# Fitting an antibody to a Mobiluncus mulieris toxin

This site mixes aromatic rings, prolines and valines with exposed backbone, so a binder must cover nonpolar surface without stranding polar groups. The target is the toxin component of a Mobiluncus mulieris toxin-antitoxin system, and the binder is an antibody Fv. Nothing here is measured: every structure and outcome comes from a predictive model.

Target: MSKIIPSAYKHGFTDADILCAWDNYVWQIVEVQEPPKVIRLGYDSKARALEVGGVFDSEDWLIIHAMKARKKYLQQVPMPVRGYLL

Starting design: VH: QVQLVQSGAEVKETGESLNISCKVSGNPFPVQFLSWVRQMPGNGLEWMGRIHVRASRKNYRPSFQGHVTISADKSTSTAYLQWRSLKASDTAMYYCARIYFDRGYSGPSAAILDIWGQGTMVTVSS VL: EIVMTQSPLTLPVTPGAPASISCRSSQSSDDSDGYYYVDWYLQKPGQSPQLLIYLTSKRFSGVPDRFSGSGSGTDFTLKISRVEAEDVGVYYCMQLYEIPDFGQGTRLEIK

Modelled complex:
């Protein structure tokens, strides 16, 4: 189960947009192993490529960040998958 | 439960136009890519291109670019493969296939062709 | 562009015997993550293709464990530990780099 916290709304995406990109991600980047912190790259319900940041809190994912996917994360995606995000 | 249902077989003449379709039935996804794959008689599979159905972003194998058009209607979750002017060499079976991102918890996300349509046979005579 | 070359093109197998199909890429295609994005598909007679193996060695859901994949660099192998009658068809490897494409296929036959 995922919970969106206030910081994730900073860039004006809705719950539905954020959860769509989070649940249906194309690629996940692990930023921190313990506790797990990840950036998920996926499309929202309006077909926009988002980066969505989450931290695992012993029971649930806390979605702390959501914005239009930036080049710095897109460049970390392997070639066979990157084209689906460009 | 998700199925790809393709339009029926076609018998055409050289120079005619054609539009064949691939409809996603069942529970359509918010993010959806479809690929087209050609199989000429007696030959293997050839990847033709793909499309993001909702964004209409498409990529072609270069040898097919300009000869075919891949398009989509997001309101019906349907992809199309279109010819303006058919050639005898377009005689083939055409498959659509869903691109699915297998999101392994401990491994990389992989783009796989997990669901295939039944195929559309196109026969072009001169 | 990366070309995938399969061998053999035809593979007659006695029922119950092992089978091995080779696929060679024209250039190494591993990414910085250390994975090889090579898949295997089976097209049974009169049917659409179906996925067997992806990421070189991962079995797709529902694929029997008699199928296994391996490889690295430019050399990839699909193995069937004990061939069954239902395994008849054409096997394709597929690479996913830049312009995805299939090998030419290997027809598995029961002799």
């Amino acid at each position: 189960m995922s919970k969106i916290i206030p910081s994730a709304y900073k860039h004006g995406f809705t719950d539905a947009d954020i959860l769509c990109a989070w649940d249906n991600y194309v690629w996940q980047i692990v930023e921190v192993q313990e506790p797990p912190k990840v950036i998920r790259l996926g499309y929202d319900s309006k077909a926009r490529a988002l980066e969505v940041g989450g931290v695992f809190d012993s029971e649930d994912w806390l979605i702390i960040h959501a914005m239009k996917a930036r080049k710095k994360y897109l460049q970390q995606v392997p070639m066979p998958v990157r084209g689906y995000l460009l | 439960q998700v199925q790809l249902v393709q339009s029926g077989a076609e018998v055409k003449e050289t120079g005619e136009s054609l539009n064949i379709s691939c409809k996603v039935s069942g529970n359509p996804f918010p993010v959806q890519f479809l690929s087209w794959v050609r199989q000429m008689p007696g030959n293997g599979l050839e990847w033709m291109g793909r499309i993001h159905v909702r964004a209409s972003r498409k990529n072609y194998r270069p040898s097919f670019q300009g000869h075919v058009t891949i398009s989509a209607d997001k309101s019906t979750s349907t992809a199309y493969l279109q010819w303006r002017s058919l050639k005898a060499s377009d005689t083939a079976m055409y498959y659509c296939a869903r691109i699915y991102f297998d999101r392994g918890y401990s491994g990389p996300s992989a783009a796989i062709l997990d669901i295939w349509g039944q195929g559309t046979m196109v026969t072009v005579s001169s | 562009e990366i070309v995938m070359t399969q061998s053999p093109l035809t593979l007659p197998v006695t029922p119950g015997a092992p089978a091995s199909i080779s696929c060679r890429s024209s250039q190494s295609s591993d990414d910085s993550d250390g994975y090889y994005y090579v898949d295997w598909y089976l097209q049974k007679p009169g049917q659409s293709p179906q996925l067997l193996i992806y990421l070189t060695s991962k079995r797709f859901s529902g694929v029997p464990d008699r199928f296994s994949g391996s490889g690295s660099g430019t050399d990839f192998t699909l193995k069937i530990s004990r061939v069954e009658a239902e395994d008849v068809g054409v096997y394709y490897c597929m690479q996913l780099y830049e312009i995805p494409d299939f090998g030419q296929g290997t027809r598995l036959e029961i002799k």

Numbering is sequential along each chain, with no antibody scheme. Initially the heavy chain faces target strand residues Val26, Trp27 and Tyr43 and helical Tyr84, while the light chain meets target Pro78 through Pro80. Each design modifies the incumbent, the best so far.

## Around the target's C-terminal helix

The first design puts threonine in place of heavy-chain Ser109 and proline in place of heavy-chain Ala111, both in CDR-H3. Predicted affinity increases, and this becomes the incumbent. Threonine keeps serine's hydrogen bond to the target Val26 backbone and its contact with Trp27, and now also rests against Val26. Proline retains target Tyr84 and adds Val81. Both bring extra carbon to nonpolar surface, a plausible benefit, though their contributions cannot be separated.

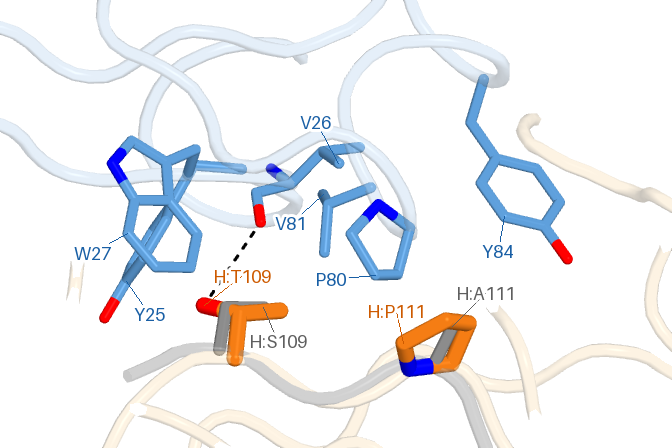
Heavy-chain Thr109 and Pro111 (orange) replace serine and alanine (gray) near target Val26, Trp27, Val81 and Tyr84 (blue). The close-ups each come from a single predicted structure, whose polar contacts are dashed; the text counts only contacts that most of the models share.

With isoleucine in place of heavy-chain Arg50 (CDR-H2) and tryptophan in place of light-chain Tyr37 (CDR-L1), the modelled interaction gets much weaker. Isoleucine still meets target Tyr84. Tryptophan keeps target Pro78 and Pro80 but trades Val81 for Trp27, and contacts with target Cys20, Tyr43 and Met79 disappear elsewhere. Either swap might disturb how the antibody sits, and neither is kept.

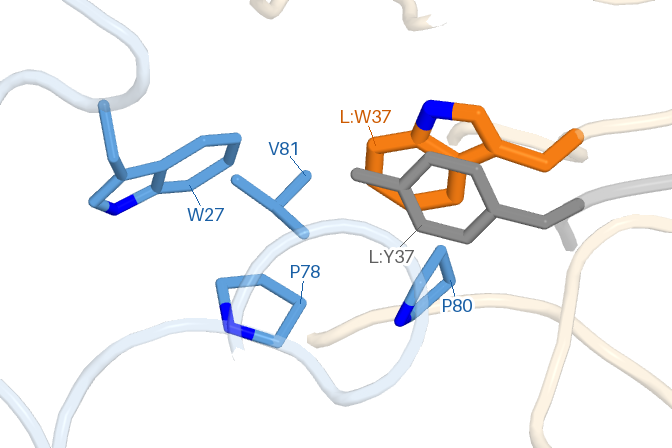
Tryptophan in place of light-chain Tyr37, with target Trp27, Pro78, Pro80 and Val81.

Tyrosine in place of heavy-chain Phe101 and glycine in place of heavy-chain Arg103, both in CDR-H3, make the antibody far less likely to bind, by the model. In the incumbent, phenylalanine bridges target Val26 and Tyr84, while arginine lies against target Tyr25 and hydrogen-bonds to its backbone. The variant cannot be placed reliably, so its contacts are unknown, though glycine has no side chain to stand in for arginine's.

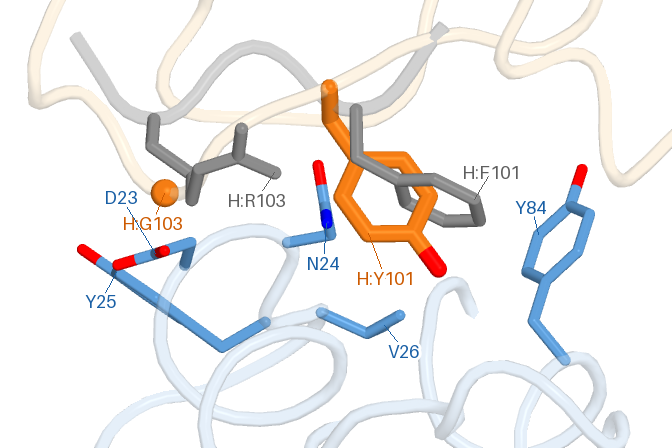
Heavy-chain Tyr101 and Gly103 overlaid on the incumbent's pose, with target Tyr25, Val26 and Tyr84.

Aspartate in place of light-chain Tyr37, alone, is predicted to diminish binding sharply. Tyrosine covers target Pro78, Pro80 and Val81, whereas aspartate finds no lasting partner. The antibody shifts, making new light-chain contacts with target Val81 and Tyr84 but losing one with Met79. Aromatic rings stack well on prolines, and a short, charged side chain is probably a poor substitute.

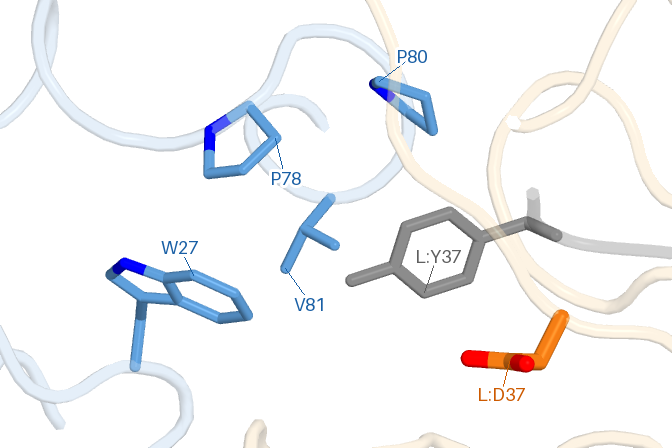
Aspartate in place of light-chain Tyr37, with target Trp27, Pro78, Pro80 and Val81.

## Target Tyr43, Tyr84 and their neighbours

Leucine in place of heavy-chain Phe33, in CDR-H1, is predicted to stabilize the complex, and the swap is carried forward. Phenylalanine touches target Tyr43 and Tyr84, and leucine only Tyr84. Heavy-chain His52 gains target Ala47, and heavy-chain Arg57 moves its hydrogen bond from target Tyr43 to the Ala47 backbone, releasing Leu86. Heavy-chain Arg103 adds a bond to the target Asp23 backbone. The smaller side chain may let nearby loops settle better.

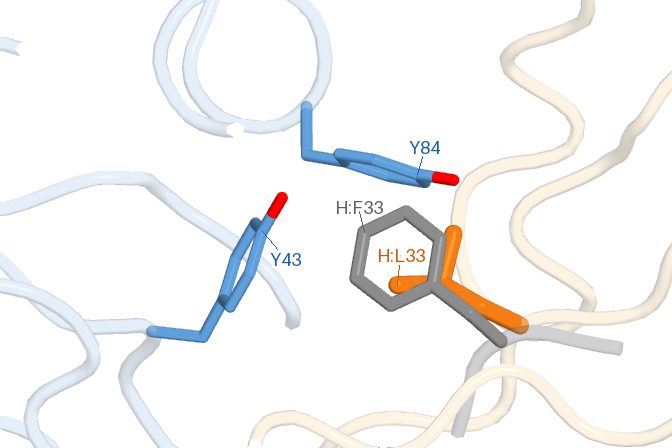
Leucine in place of heavy-chain Phe33, with target Tyr43 and Tyr84.

Next comes asparagine in place of light-chain Pro100, in CDR-L3, and predicted affinity decreases. Proline has no persistent target contact, and asparagine only grazes target Tyr84. Hydrogen bonds to the backbone of target Met79 and Gly83 appear elsewhere, so the contacts do not explain the decline. Proline may help shape the loop.

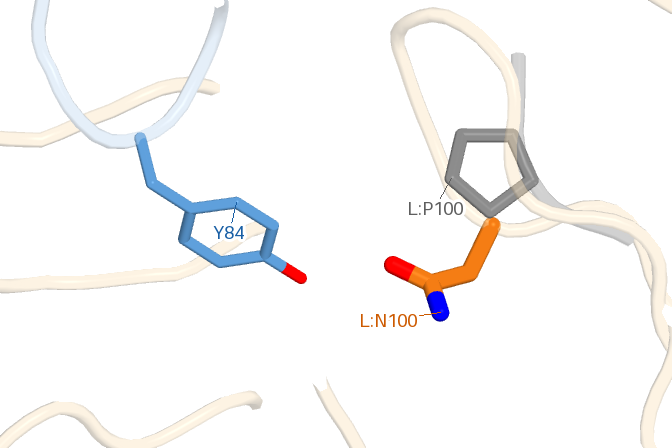
Asparagine in place of light-chain Pro100, with target Tyr84.

A design with leucine in place of heavy-chain His52 (CDR-H2) and isoleucine in place of light-chain Leu96 (CDR-L3) is less likely to bind, by the model. The former position keeps target Tyr43 and Ala47, and the latter keeps Pro80. Elsewhere, backbone hydrogen bonding is gained at target Ser45 and lost at Ala47, and light-chain Tyr37 loses target Val81. These mixed changes point to no clear cause.

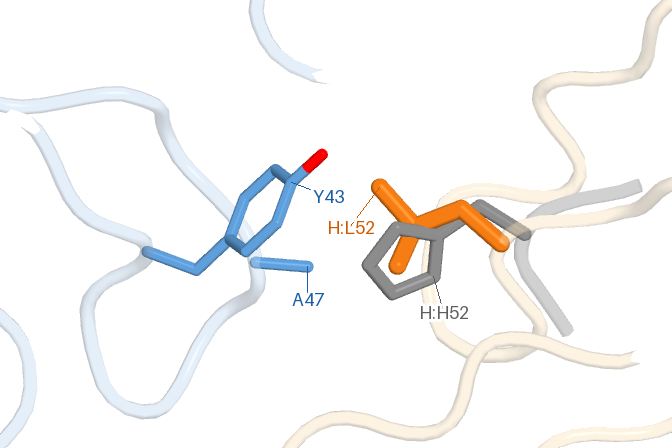
Leucine in place of heavy-chain His52, with target Tyr43 and Ala47.

Arginine in place of heavy-chain Phe101, with leucine in place of heavy-chain Arg103, is predicted to destabilize the complex severely. The model settles on no trustworthy arrangement. Judging from the incumbent, a charge would replace the ring between target Val26 and Tyr84, and leucine's side chain could not hydrogen-bond to the backbone of target Asp23 and Tyr25.

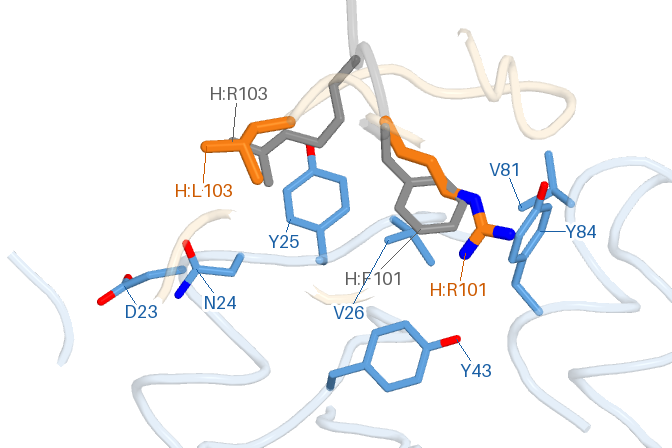
Heavy-chain Arg101 and Leu103 overlaid on the incumbent's pose, with target Asp23, Tyr25, Val26 and Tyr84.

With lysine in place of heavy-chain Arg50 and isoleucine in place of heavy-chain Pro108 (CDR-H3), the modelled interaction gets weaker. Lysine keeps target Tyr84 and adds a hydrogen bond to the Leu86 backbone, but isoleucine only brushes target Trp27, where proline sits snugly. Losing that fit or proline's rigidity may outweigh new CDR-H3 contacts with target Tyr43 and Val81, although lysine could share the blame.

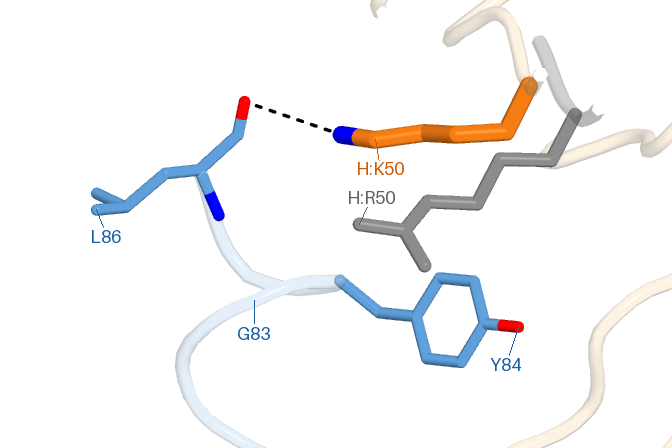
Lysine in place of heavy-chain Arg50, with target Gly83, Tyr84 and Leu86.

Isoleucine in place of heavy-chain His52 and glutamine in place of heavy-chain Arg54, both in CDR-H2, are predicted to boost binding, and both join the incumbent. Isoleucine keeps target Tyr43, while Ala47 now meets heavy-chain Val31. Glutamine, like arginine, merely skims the target around Ser45 and Ala47. Heavy-chain Arg50 gains a hydrogen bond to the target Gly83 backbone, and heavy-chain Pro111 regains target Val81, so the benefit may be indirect.

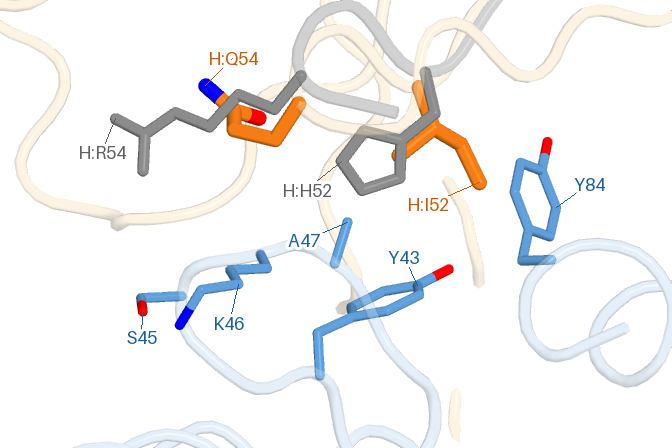
Heavy-chain Ile52 and Gln54 replace histidine and arginine near target Tyr43, Ser45, Lys46 and Ala47.

## The flanks at target Pro80 and Tyr25

Given valine in place of heavy-chain Leu33 and aspartate in place of light-chain Tyr37, predicted affinity decreases steeply. Valine still reaches target Tyr84, but aspartate again abandons Pro78, Pro80 and Val81, and the bond to target Gly83 goes. Aspartate's earlier result suggests it could account for the drop, leaving valine's effect unknown.

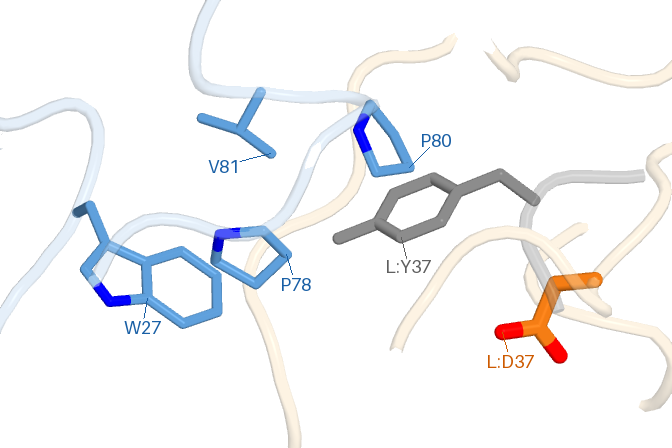
Aspartate in place of light-chain Tyr37, beside target Trp27, Pro78, Pro80 and Val81.

Glycine in place of heavy-chain Phe29 (CDR-H1) and threonine in place of light-chain Leu96 leave the design much less likely to bind, by the model. Glycine loses a faint contact with target Asn24, threonine grazes target Pro80 as leucine does, and heavy-chain Pro111 loses target Val81. Such small changes hardly explain the outcome; the larger side chains may support the antibody's own loops.

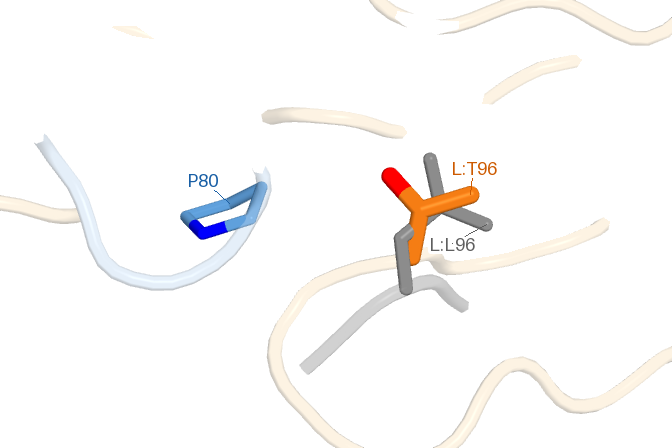
Threonine in place of light-chain Leu96, with target Pro80.

Arginine in place of heavy-chain Pro30 (CDR-H1), paired with tyrosine in place of heavy-chain Arg103, is predicted to diminish binding greatly. The new arginine keeps target Cys20 but loses Asn24. Tyrosine lies against target Tyr25 without the backbone hydrogen bond, and contacts with target Trp27 and Val81 fall away elsewhere. The missing bond may loosen CDR-H3, though neither swap is isolated.

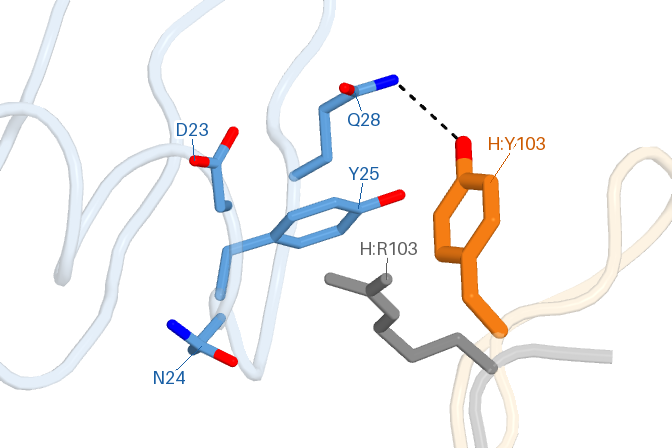
Tyrosine in place of heavy-chain Arg103, with target Asp23, Asn24, Tyr25 and Gln28.

With only methionine in place of light-chain Tyr37, the modelled interaction gets far weaker. Methionine holds target Pro80 and Val81 but misses Pro78, while heavy-chain Arg103 picks up target Asn24. Hydrophobicity alone seems insufficient here, perhaps because a flexible chain lacks tyrosine's particular size and flat shape.

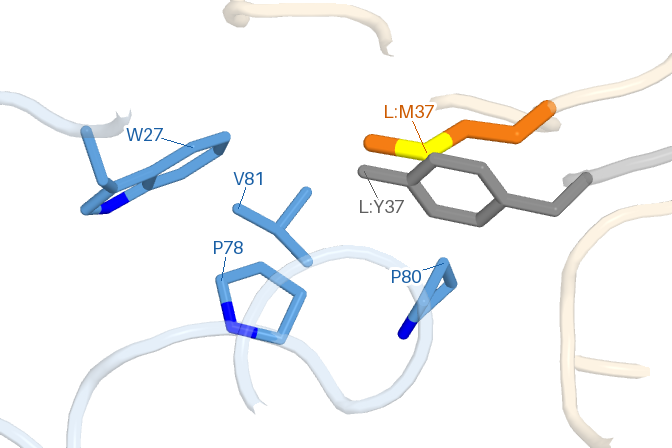
Methionine in place of light-chain Tyr37, with target Trp27, Pro78, Pro80 and Val81.

Isoleucine in place of light-chain Tyr37 and phenylalanine in place of light-chain Leu96 are predicted to destabilize the complex markedly. Of tyrosine's partners, isoleucine keeps only target Pro80, and phenylalanine just brushes Pro80 and Tyr84. Light-chain Tyr35 now meets target Trp27 and Pro78, apparently without making up the loss.

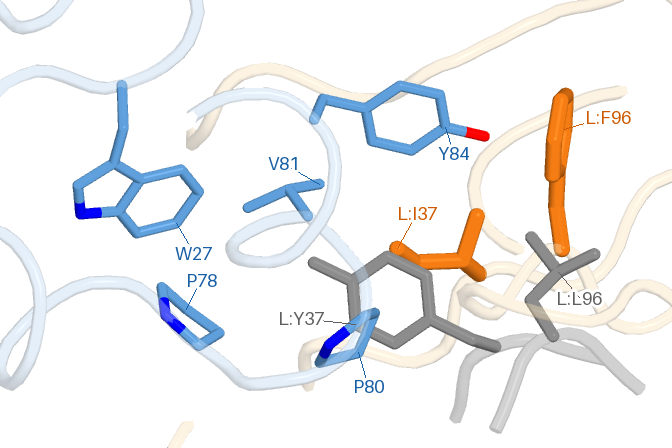
Light-chain Ile37 and Phe96 replace tyrosine and leucine near target Pro78, Pro80, Val81 and Tyr84.

Tryptophan in place of heavy-chain Pro30 and isoleucine in place of heavy-chain Arg103 give a design that is far less likely to bind, by the model. No dependable structure of the complex emerges. The bulky ring may not fit where proline meets target Cys20 and Asn24, and isoleucine's side chain cannot hydrogen-bond to the target Tyr25 backbone, so either swap could be responsible.

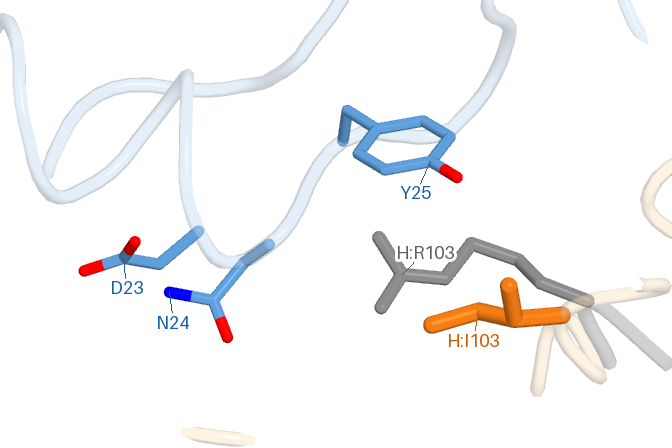
Isoleucine in place of heavy-chain Arg103, overlaid on the incumbent's pose, with target Asp23, Asn24 and Tyr25.

With asparagine in place of light-chain Tyr37 and glutamate in place of light-chain Tyr97 (CDR-L3), predicted affinity decreases a great deal. Asparagine makes no sustained target contact, glutamate still touches target Pro80, and heavy-chain Pro111 loses target Val81. Exchanging rings for small polar groups probably leaves this nonpolar patch poorly covered.

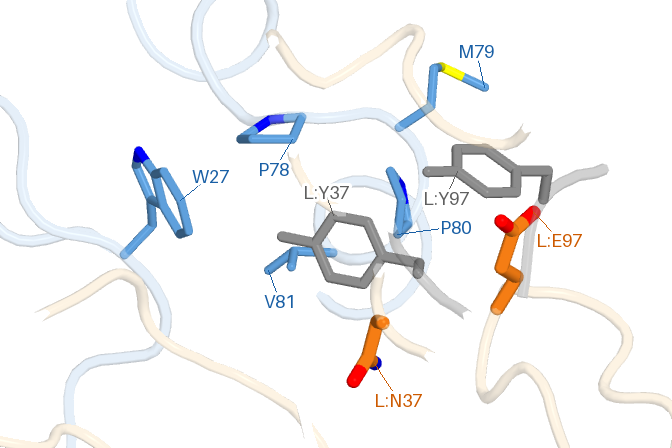
Light-chain Asn37 and Glu97 replace tyrosines near target Pro78, Met79, Pro80 and Val81.

## The whole interface

The best design overall carries heavy-chain Leu33, Ile52, Gln54, Thr109 and Pro111, with the light chain unchanged. Its predicted affinity is far above the starting design's, and the model is confident of its interface.

Final design: VH: QVQLVQSGAEVKETGESLNISCKVSGNPFPVQLLSWVRQMPGNGLEWMGRIIVQASRKNYRPSFQGHVTISADKSTSTAYLQWRSLKASDTAMYYCARIYFDRGYSGPTAPILDIWGQGTMVTVSS VL: EIVMTQSPLTLPVTPGAPASISCRSSQSSDDSDGYYYVDWYLQKPGQSPQLLIYLTSKRFSGVPDRFSGSGSGTDFTLKISRVEAEDVGVYYCMQLYEIPDFGQGTRLEIK

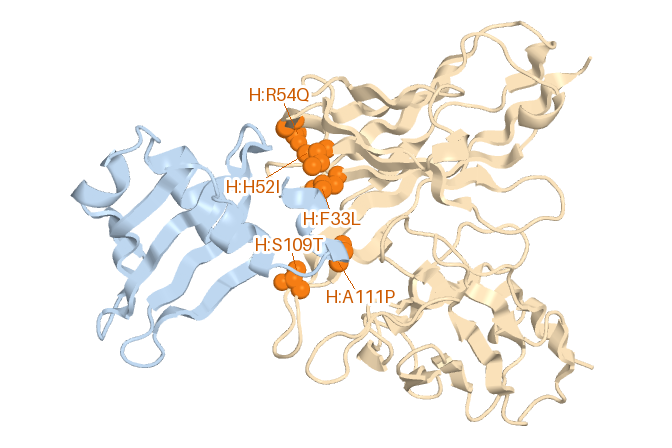
The final complex, with the target pale blue, the antibody pale orange and the side chains that differ from the start as orange spheres.

The predictions favor surrounding target Tyr84 with nonpolar side chains: heavy-chain Leu33, Ile99, Phe101 and Pro111. More bulk is not always better, since leucine is preferred to phenylalanine at heavy-chain position 33. Nearby, heavy-chain Arg50 and Arg57 hydrogen-bond to the target's C-terminal backbone, and heavy-chain Ile52, favored together with Gln54, covers target Tyr43.

Along target Tyr25 to Trp27, the model favors compact heavy-chain Pro108 and Thr109 for packing, with backbone hydrogen bonds from heavy-chain Thr109 and Arg103. Every design lacking that arginine fares far worse, although each also carries another swap.

Over target Pro78, Pro80 and Val81, the preference is for tyrosine at light-chain position 37. Aspartate and methionine each sharply lower predicted affinity alone, as do paired swaps that put tryptophan, isoleucine or asparagine there. The predictions argue against giving up that ring, against trading heavy-chain Arg103 for glycine or a hydrophobic residue, and against assuming that a residue with little target contact, such as light-chain Pro100, is free to change.